Our target is the damage-inducible protein DinB from Armatimonadota, or possibly one domain of it. The site we're looking at is a mostly helical surface, mixing charged and aromatic side chains, with loops alongside.

Here is the target: MDLRSAILQGFDYDQWANTKWVANLGQFRDMLRAQEILEHILFAHKTWLSRCGIDWSQAQFDVPLADLFGASNDLWRAVITDQQLTARVTYETSNGSEHRNTLEEIARHVLLHGAYHRGQLRGLIELEGGRAFPETDFIFFLREFGD

And here is our starting design, an 85-residue minibinder: GLPPMSKEEALDYVERWFGYVNYDSEPDPEFYEAVENGDLIKSVELLAELFKKHNLGPGDVHVQRVLEVIAASGDEEALEILESI

The two are predicted to dock like this:
């Protein structure tokens, strides 16, 4: 599998995993906290798309969160398909510091960032004493969709 | 609509969202001083500035979630600040 195909598969996984967690929001006692973690994953999608020159400015507050993840992952798949993975993206962080990364580094960050925060969701359910949660580790995606 | 929230609960939520938006940058001492002082108004002012830097407005789910929390806290002044972006 070449790098472009691996990153595209990563965004298919990211959408699948986030969608499963959205579908299970009702299992959390602190549903507001769980929702904010998912919304932070979405924020990273939006912020890094903007840094890559893709403005996602449509009104979003009355759109189901799963559909917002669908839209953000469609944009990421389009960017990864259409652009050079070695292209350098210059961006500023909130404090004005300038940084540079390749498109593929940024894409891998977005995917790893999502996995990091889904680990928080699992931790939150476990702290609440819950035992029923979606299994969203990457190997489960591969077993379901990897023929 | 969220159930009523205390000022302390709303401040905790504002602090978390500031961290989420500022996650790849150095901590902001002015913001954390406002939080330490229990100053919801100042904390929301600084979060609103951060939202504007990231081109986040009332149409974004991220801003709407904070608006819901501030409304549930009953702080009309903090709500007006955030609604004005």
């Amino acid at each position: 599998m070449d790098l472009r195909s691996a990153i595209l598969q990563g965004f298919d996984y990211d959408q699948w995993a986030n969608t499963k967690w959205v579908a299970n929001l009702g299992q959390f006692r602190d549903m507001l906290r769980a929702q904010e973690i998912l919304e932070h994953i979405l924020f990273a999608h939006k912020t890094w798309l903007s840094r890559c020159g893709i403005d996602w400015s449509q009104a979003q507050f009355d759109v189901p969160l799963a559909d917002l993840f669908g839209a953000s992952n469609d944009l990421w798949r389009a960017v990864i398909t259409d652009q050079q993975l070695t292209a350098r993206v210059t961006y500023e962080t909130s404090n004005g510091s300038e940084h540079r990364n390749t498109l593929e580094e940024i894409a891998r960050h977005v995917l790893l960032h999502g996995a990091y925060h889904r680990g928080q969701l699992r931790g939150l359910i476990e702290l609440e004493g819950g035992r029923a949660f979606p299994e969203t580790d990457f190997i489960f995606f591969l077993r379901e969709f990897g023929d | 609509g969220l159930p009523p929230m205390s000022k302390e609960e709303a401040l905790d939520y504002v602090e978390r969202w500031f961290g989420y938006v500022n996650y790849d940058s150095e901590p902001d001492p002015e913001f954390y001083e406002a939080v330490e002082n229990g100053d919801l108004i100042k904390s929301v002012e600084l979060l609103a500035e951060l939202f504007k830097k990231h081109n986040l407005g009332p149409g974004d789910v991220h801003v709407q979630r904070v608006l819901e929390v501030i409304a549930a806290s009953g702080d009309e002044e903090a709500l007006e600040i955030l609604e004005s972006i």

Keep in mind that every complex is modeled, so both structures and binding outcomes are predictions, not measurements. Each round mutates the binder, working from the best design so far.

## Round 1: Q64→M + R65→Y

After Q64→M + R65→Y, both in the binder's fourth helix, the predicted affinity is lower. Methionine rests against target F61, as glutamine does. Tyrosine trades arginine's salt bridge with target E39 for a hydrogen bond to target Q35 and broader packing. Binder G59 also loses its backbone hydrogen bond to target F61. We can't separate the two mutations, and neither stays.

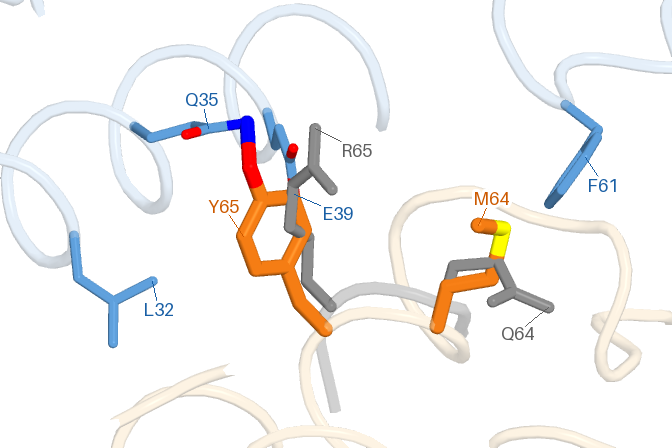
Q64→M + R65→Y near target L32, Q35, E39 and F61, with old side chains gray, new ones orange and target residues blue. Here and below, any dashes link polar atoms that lie close in one sampled model; the text follows the consensus of the predictions, so the two can differ.

## Round 2: D24→L

Per the model, D24→L probably lowers affinity. This aspartate, in the loop after the binder's first helix, forms a salt bridge with target R51. Leucine leans on target W48 instead, apparently a poor exchange for the charge pair. We keep aspartate.

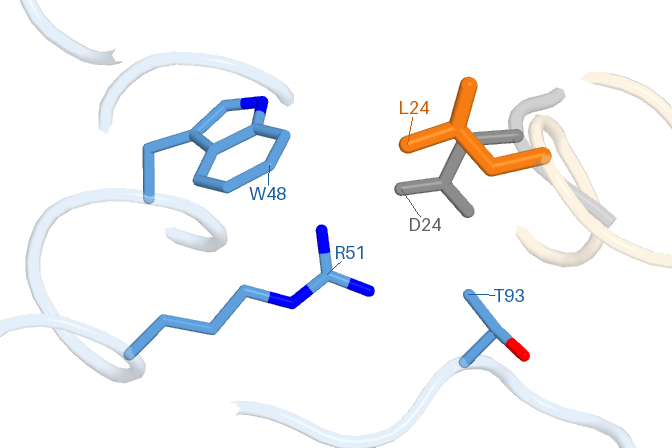
D24→L beside target W48, R51 and T93.

## Round 3: H54→N

Introducing H54→N, in the third helix, is predicted to raise binding. Histidine touches target F43 and hydrogen-bonds to target S94. The smaller asparagine keeps only the hydrogen bond, while binder N22 loses its own bond to that serine. These contacts don't explain the gain, but we carry N54 forward.

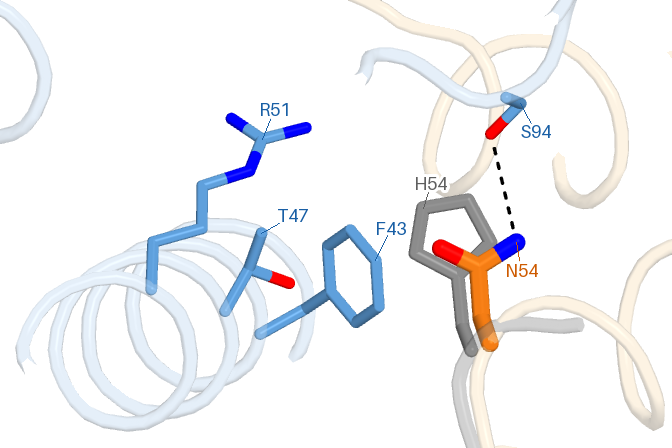
H54→N among target F43, T47, R51 and S94.

## Round 4: Y23→V

With Y23→V, the modeled binder appears to bind far less tightly. This loop tyrosine nestles among target H40, F43, A44 and H113, and hydrogen-bonds to target W48 and H109. Valine reaches only F43. Binder Y20 and N54 lose hydrogen bonds too, and new contacts from binder D24 and E26 don't seem to compensate. Valine may simply fill too little space, so tyrosine stays.

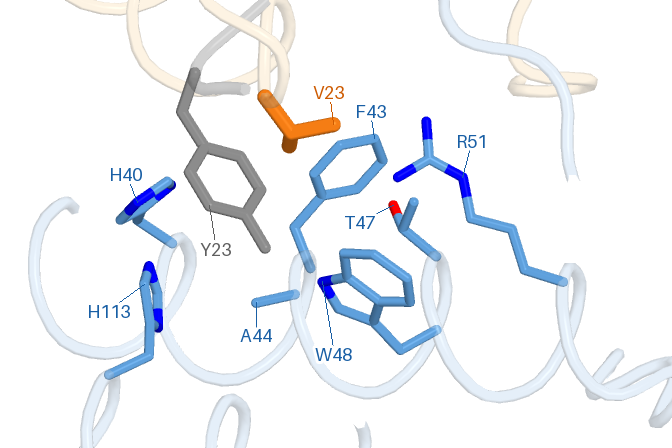
Y23→V with target H40, F43, A44, W48 and H113.

## Round 5: Y23→I

After Y23→I, the computed affinity is about the same. Notice that isoleucine gives up the same hydrogen bonds as valine, so they can't be indispensable. But it touches target A44 as well as F43, and binder D24 gains a bond to the backbone of target S94. Perhaps that extra reach is enough. Without a gain, we keep tyrosine.

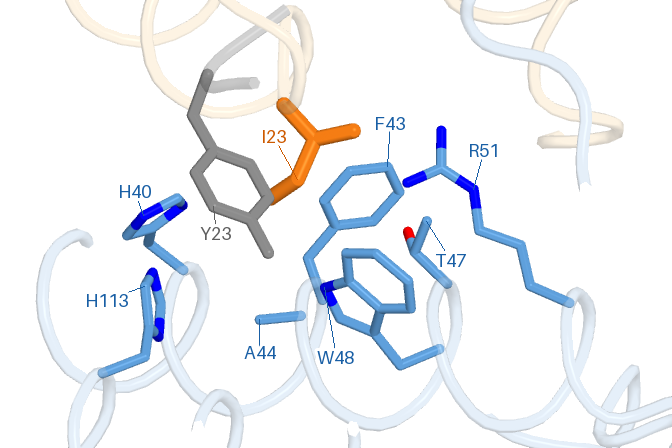
Y23→I with target H40, F43, A44, W48 and H113.

## Round 6: N22→G

The model says N22→G probably lowers affinity. Either residue only grazes target S94, but the surroundings shift: binder D24 picks up hydrogen bonds to that serine, and binder N54 loses its own. Glycine may make the binder's loop too flexible, although the contacts don't establish that. Asparagine remains.

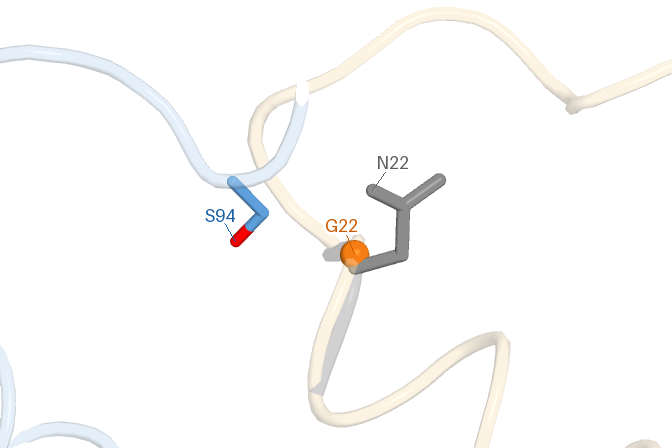
N22→G next to target S94.

## Round 7: E68→F

Introducing E68→F, in the fourth helix, is expected to lower binding. Neither side chain has a lasting contact with the target. Binder Y13 does lose its packing against target L32, but nothing at the mutated position explains the result. We leave this mutation behind.

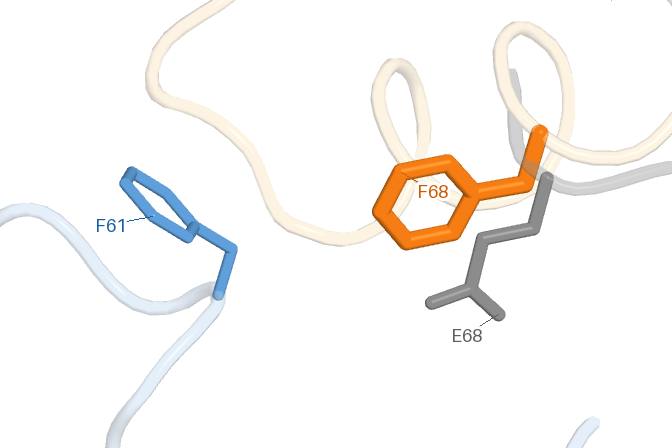
E68→F, shown with target F61.

## Round 8: N54→Y + R65→V

With N54→Y + R65→V, the binder appears to bind less tightly in the model. Tyrosine replaces the hydrogen bond to target S94 with packing against target F43, T47 and S94. Valine, short and nonpolar, gives up the salt bridge and hardly reaches target E39. Leaving that carboxylate without this partner could be costly, but either mutation might be responsible. We drop both.

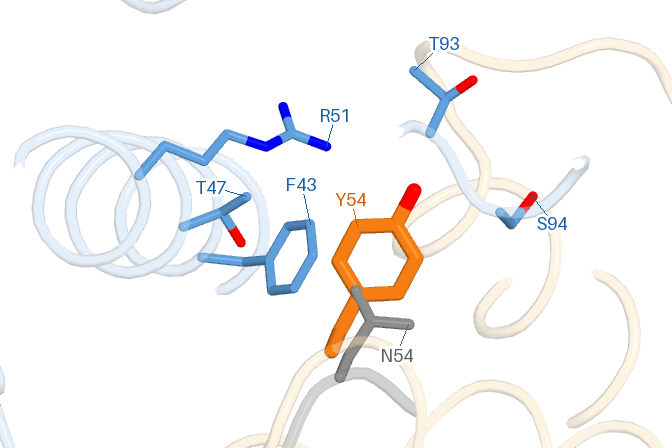
N54→Y among target F43, T47, T93 and S94.

## Round 9: H62→Q + L82→W

After H62→Q + L82→W, the predicted affinity is higher. In the fourth helix, glutamine keeps histidine's hydrogen bond to the backbone of target E39, lets go of target F43, and bonds to target Q58. Its flexible amide may suit bridging the target's helix and loop. Position 82, in the fifth helix, has no stable target contact before or after. The gain belongs to the pair, and both go forward.

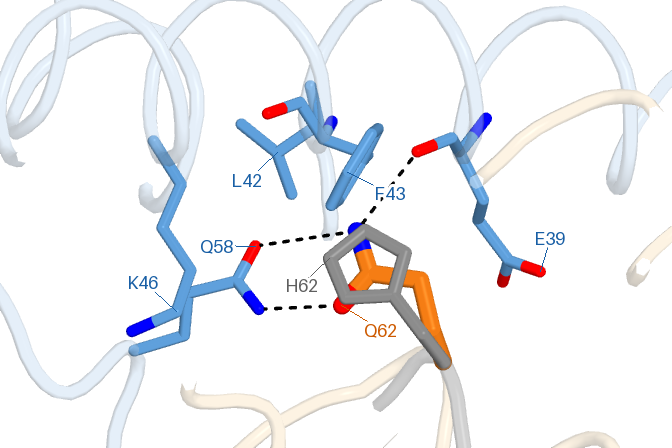
H62→Q with target E39, F43, K46 and Q58.

## Round 10: G59→E

Per the model, G59→E probably does little to affinity. This loop glycine makes a backbone-to-backbone hydrogen bond with target A59. Glutamate loses it and merely brushes the target's loop, suggesting that this bond is dispensable. We stay with glycine.

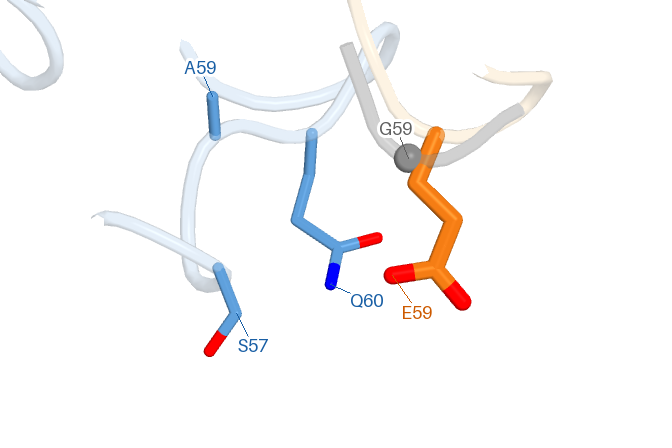
G59→E beside target S57, A59 and Q60.

## Round 11: D60→L

Introducing D60→L is predicted to lower binding sharply. Sitting just before the binder's fourth helix, aspartate forms a salt bridge with target K46 and hydrogen-bonds to both the backbone and side chain of target Q58. Leucine can do none of that and finds no steady contact, which likely explains the drop. We keep aspartate.

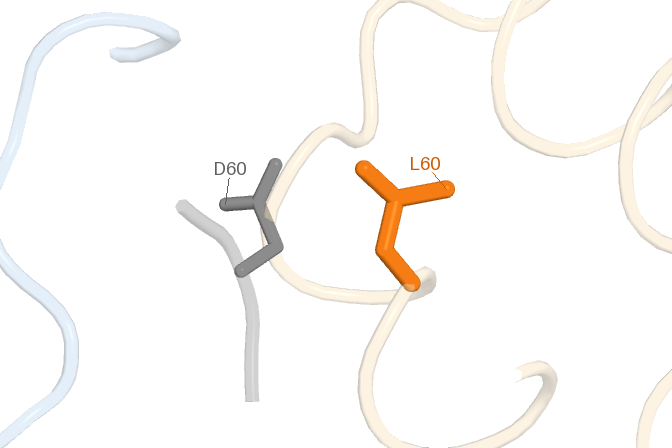
D60→L, with the old binder laid onto the new pose and no target residue close enough to draw.

## Round 12: N54→F

With N54→F, the modeled binder appears to bind about as tightly. The ring can't hydrogen-bond to target S94, but it lies against target F43, T47 and S94, while binder N22 and S25 take up bonds to the serine. The exchange seems to balance out, and N54 stays.

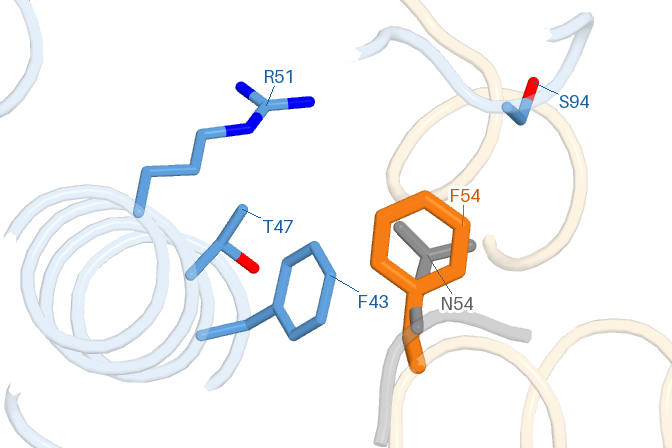
N54→F among target F43, T47, R51 and S94.

## Round 13: G59→Q

After G59→Q, the computed affinity is essentially unchanged. Like glutamate, glutamine loses the backbone bond to target A59 and only skims that loop. Charged or neutral, a longer polar side chain seems to add little here, so glycine remains.

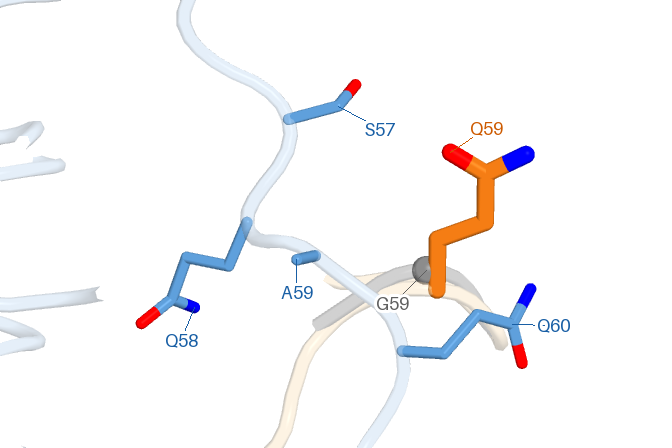
G59→Q beside target S57, Q58, A59 and Q60.

## Round 14: Q62→R

According to the model, Q62→R probably lowers affinity a great deal. Arginine touches target F43 but loses glutamine's hydrogen bonds to target E39 and Q58, and puts a positive charge near target K46. The binder's first helix sheds contacts too. Repulsion and lost bonds plausibly act together, and we keep glutamine.

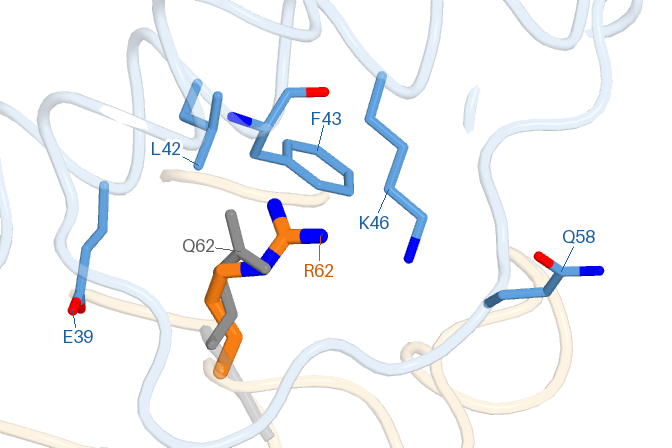
Q62→R with target E39, F43, K46 and Q58.

## Round 15: Y20→H + Q64→V

Introducing Y20→H + Q64→V is expected to weaken binding greatly. Beforehand, Y20 in the binder's first helix lies against target E36 and H40 and hydrogen-bonds to E36, while binder Q64 touches target F61. Afterward, the binder can't be placed reliably, so we have no new contacts to interpret. Histidine may lack tyrosine's reach, but neither mutation is tested alone. Neither stays.

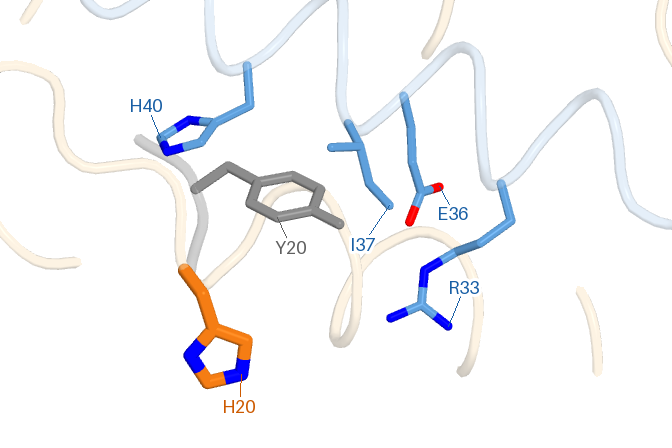
Y20→H, with the variant laid onto the earlier design's pose, near target R33, E36, I37 and H40.

## Round 16: M5→F + L56→K

With M5→F + L56→K, predicted binding is far weaker. Near the binder's N-terminus, phenylalanine settles against target L32, which methionine scarcely reaches. In the loop after the third helix, leucine lies against target F43 and K46. Lysine keeps the F43 contact but brings its positive charge close to K46. Repulsion is a reasonable suspect, though the pairing leaves that open. We discard both.

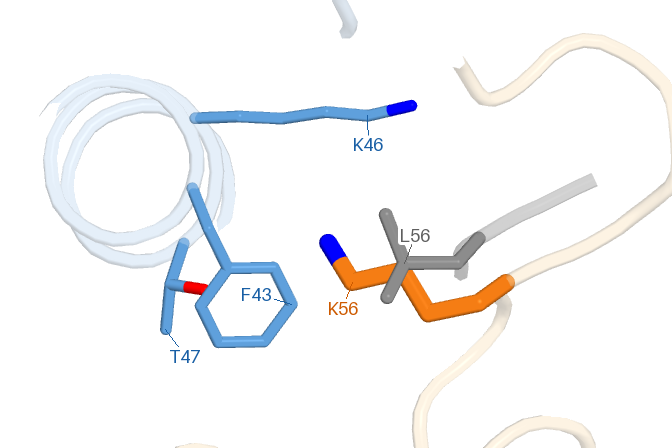
L56→K beside target F43, K46 and T47.

## Round 17: D60→S

After D60→S, the modeled affinity is lower. Serine is polar, but short and uncharged. It loses aspartate's links to target K46 and Q58, and only grazes target A59 and F61. The penalty is milder than with leucine, yet both results suggest that the carboxylate matters. Aspartate stays.

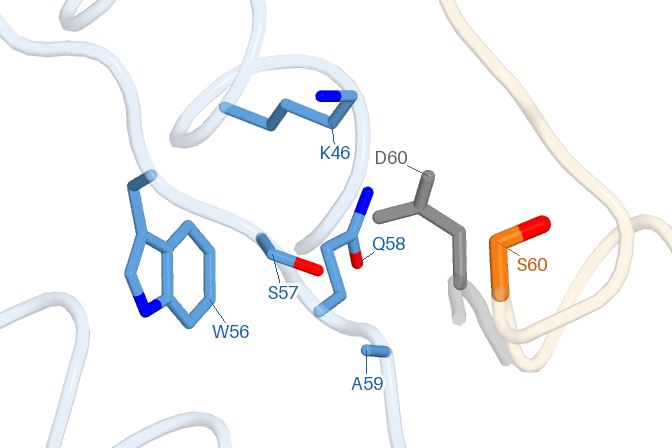
D60→S near target K46, Q58 and A59.

## Round 18: E68→Y

Per the model, E68→Y probably leaves affinity about where it is. Neither residue holds a target contact, and binder W17 slips off target H40 at no clear cost. The contacts don't tell us why tyrosine is tolerated when phenylalanine isn't. We keep glutamate.

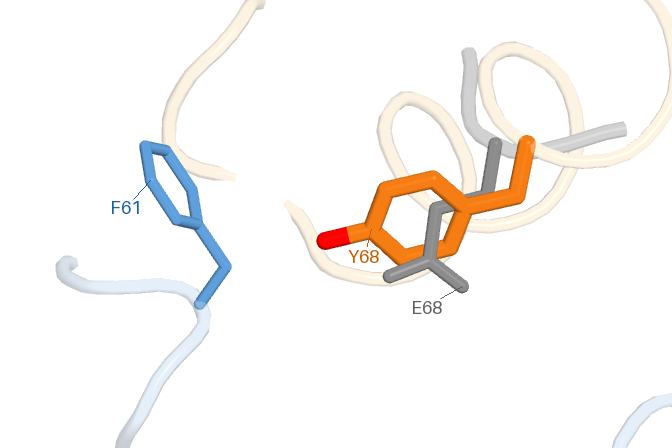
E68→Y, shown with target F61.

## Round 19: R65→S

Introducing R65→S is predicted to raise binding. Arginine's salt bridge and packing with target E39 give way to hydrogen bonds from serine to target Q35 and E39. A compact hydroxyl may satisfy these neighbors without the cost of pinning down a long, flexible side chain. We carry S65 forward.

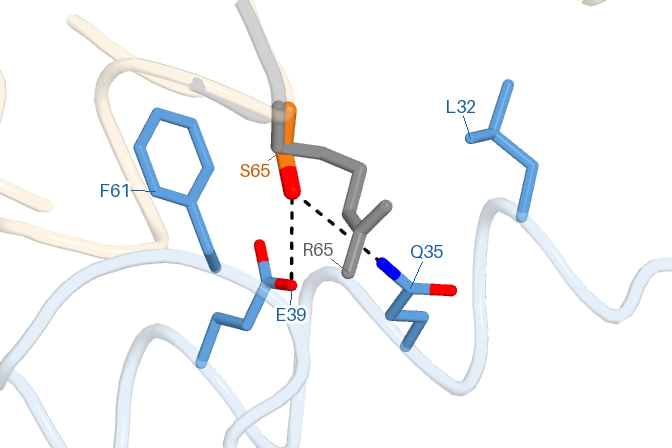
R65→S near target L32, Q35, E39 and F61.

## What this target wants

So our best design overall carries H54→N + H62→Q + R65→S + L82→W. It has a confidently modeled interface and is predicted to bind far better than the start.

Here is its sequence: GLPPMSKEEALDYVERWFGYVNYDSEPDPEFYEAVENGDLIKSVELLAELFKKNNLGPGDVQVQSVLEVIAASGDEEALEIWESI

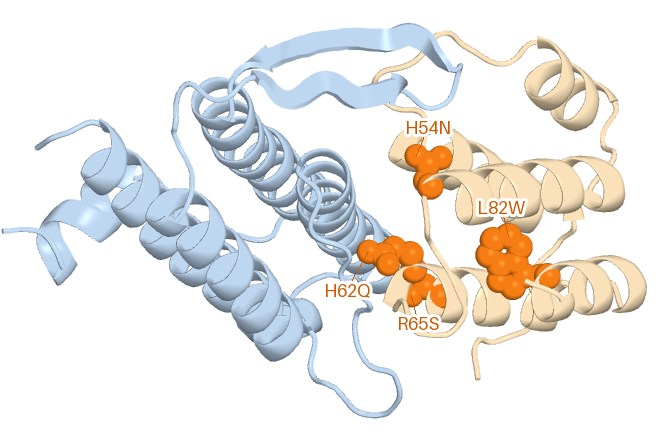
The whole final complex, with the target pale blue, the binder pale orange and side chains that differ from the start as orange spheres.

What do the predictions favor? Around the binder's fourth helix, they favor well-matched polar groups: aspartate at 60 for target K46 and Q58, serine at 65 for target Q35 and E39, and glutamine at 62 for target E39 and Q58, remembering that its gain comes together with binder W82.

Along the first helix, the models place the binder's aromatic Y13, W17 and Y20 against the target helix that runs through L32, E36 and H40, while binder V21 and L56 cover target F43. In the binder's loop, they favor tyrosine or isoleucine at 23, and aspartate at 24 facing target R51. Binder position 54 accepts asparagine or phenylalanine, and 59 tolerates longer polar side chains.

Finally, the predictions steer us away from glycine at binder position 22, valine at 23, and removing the carboxylates at 24 and 60. They also suggest caution about replacing binder Y20, and about putting positive charge beside target K46.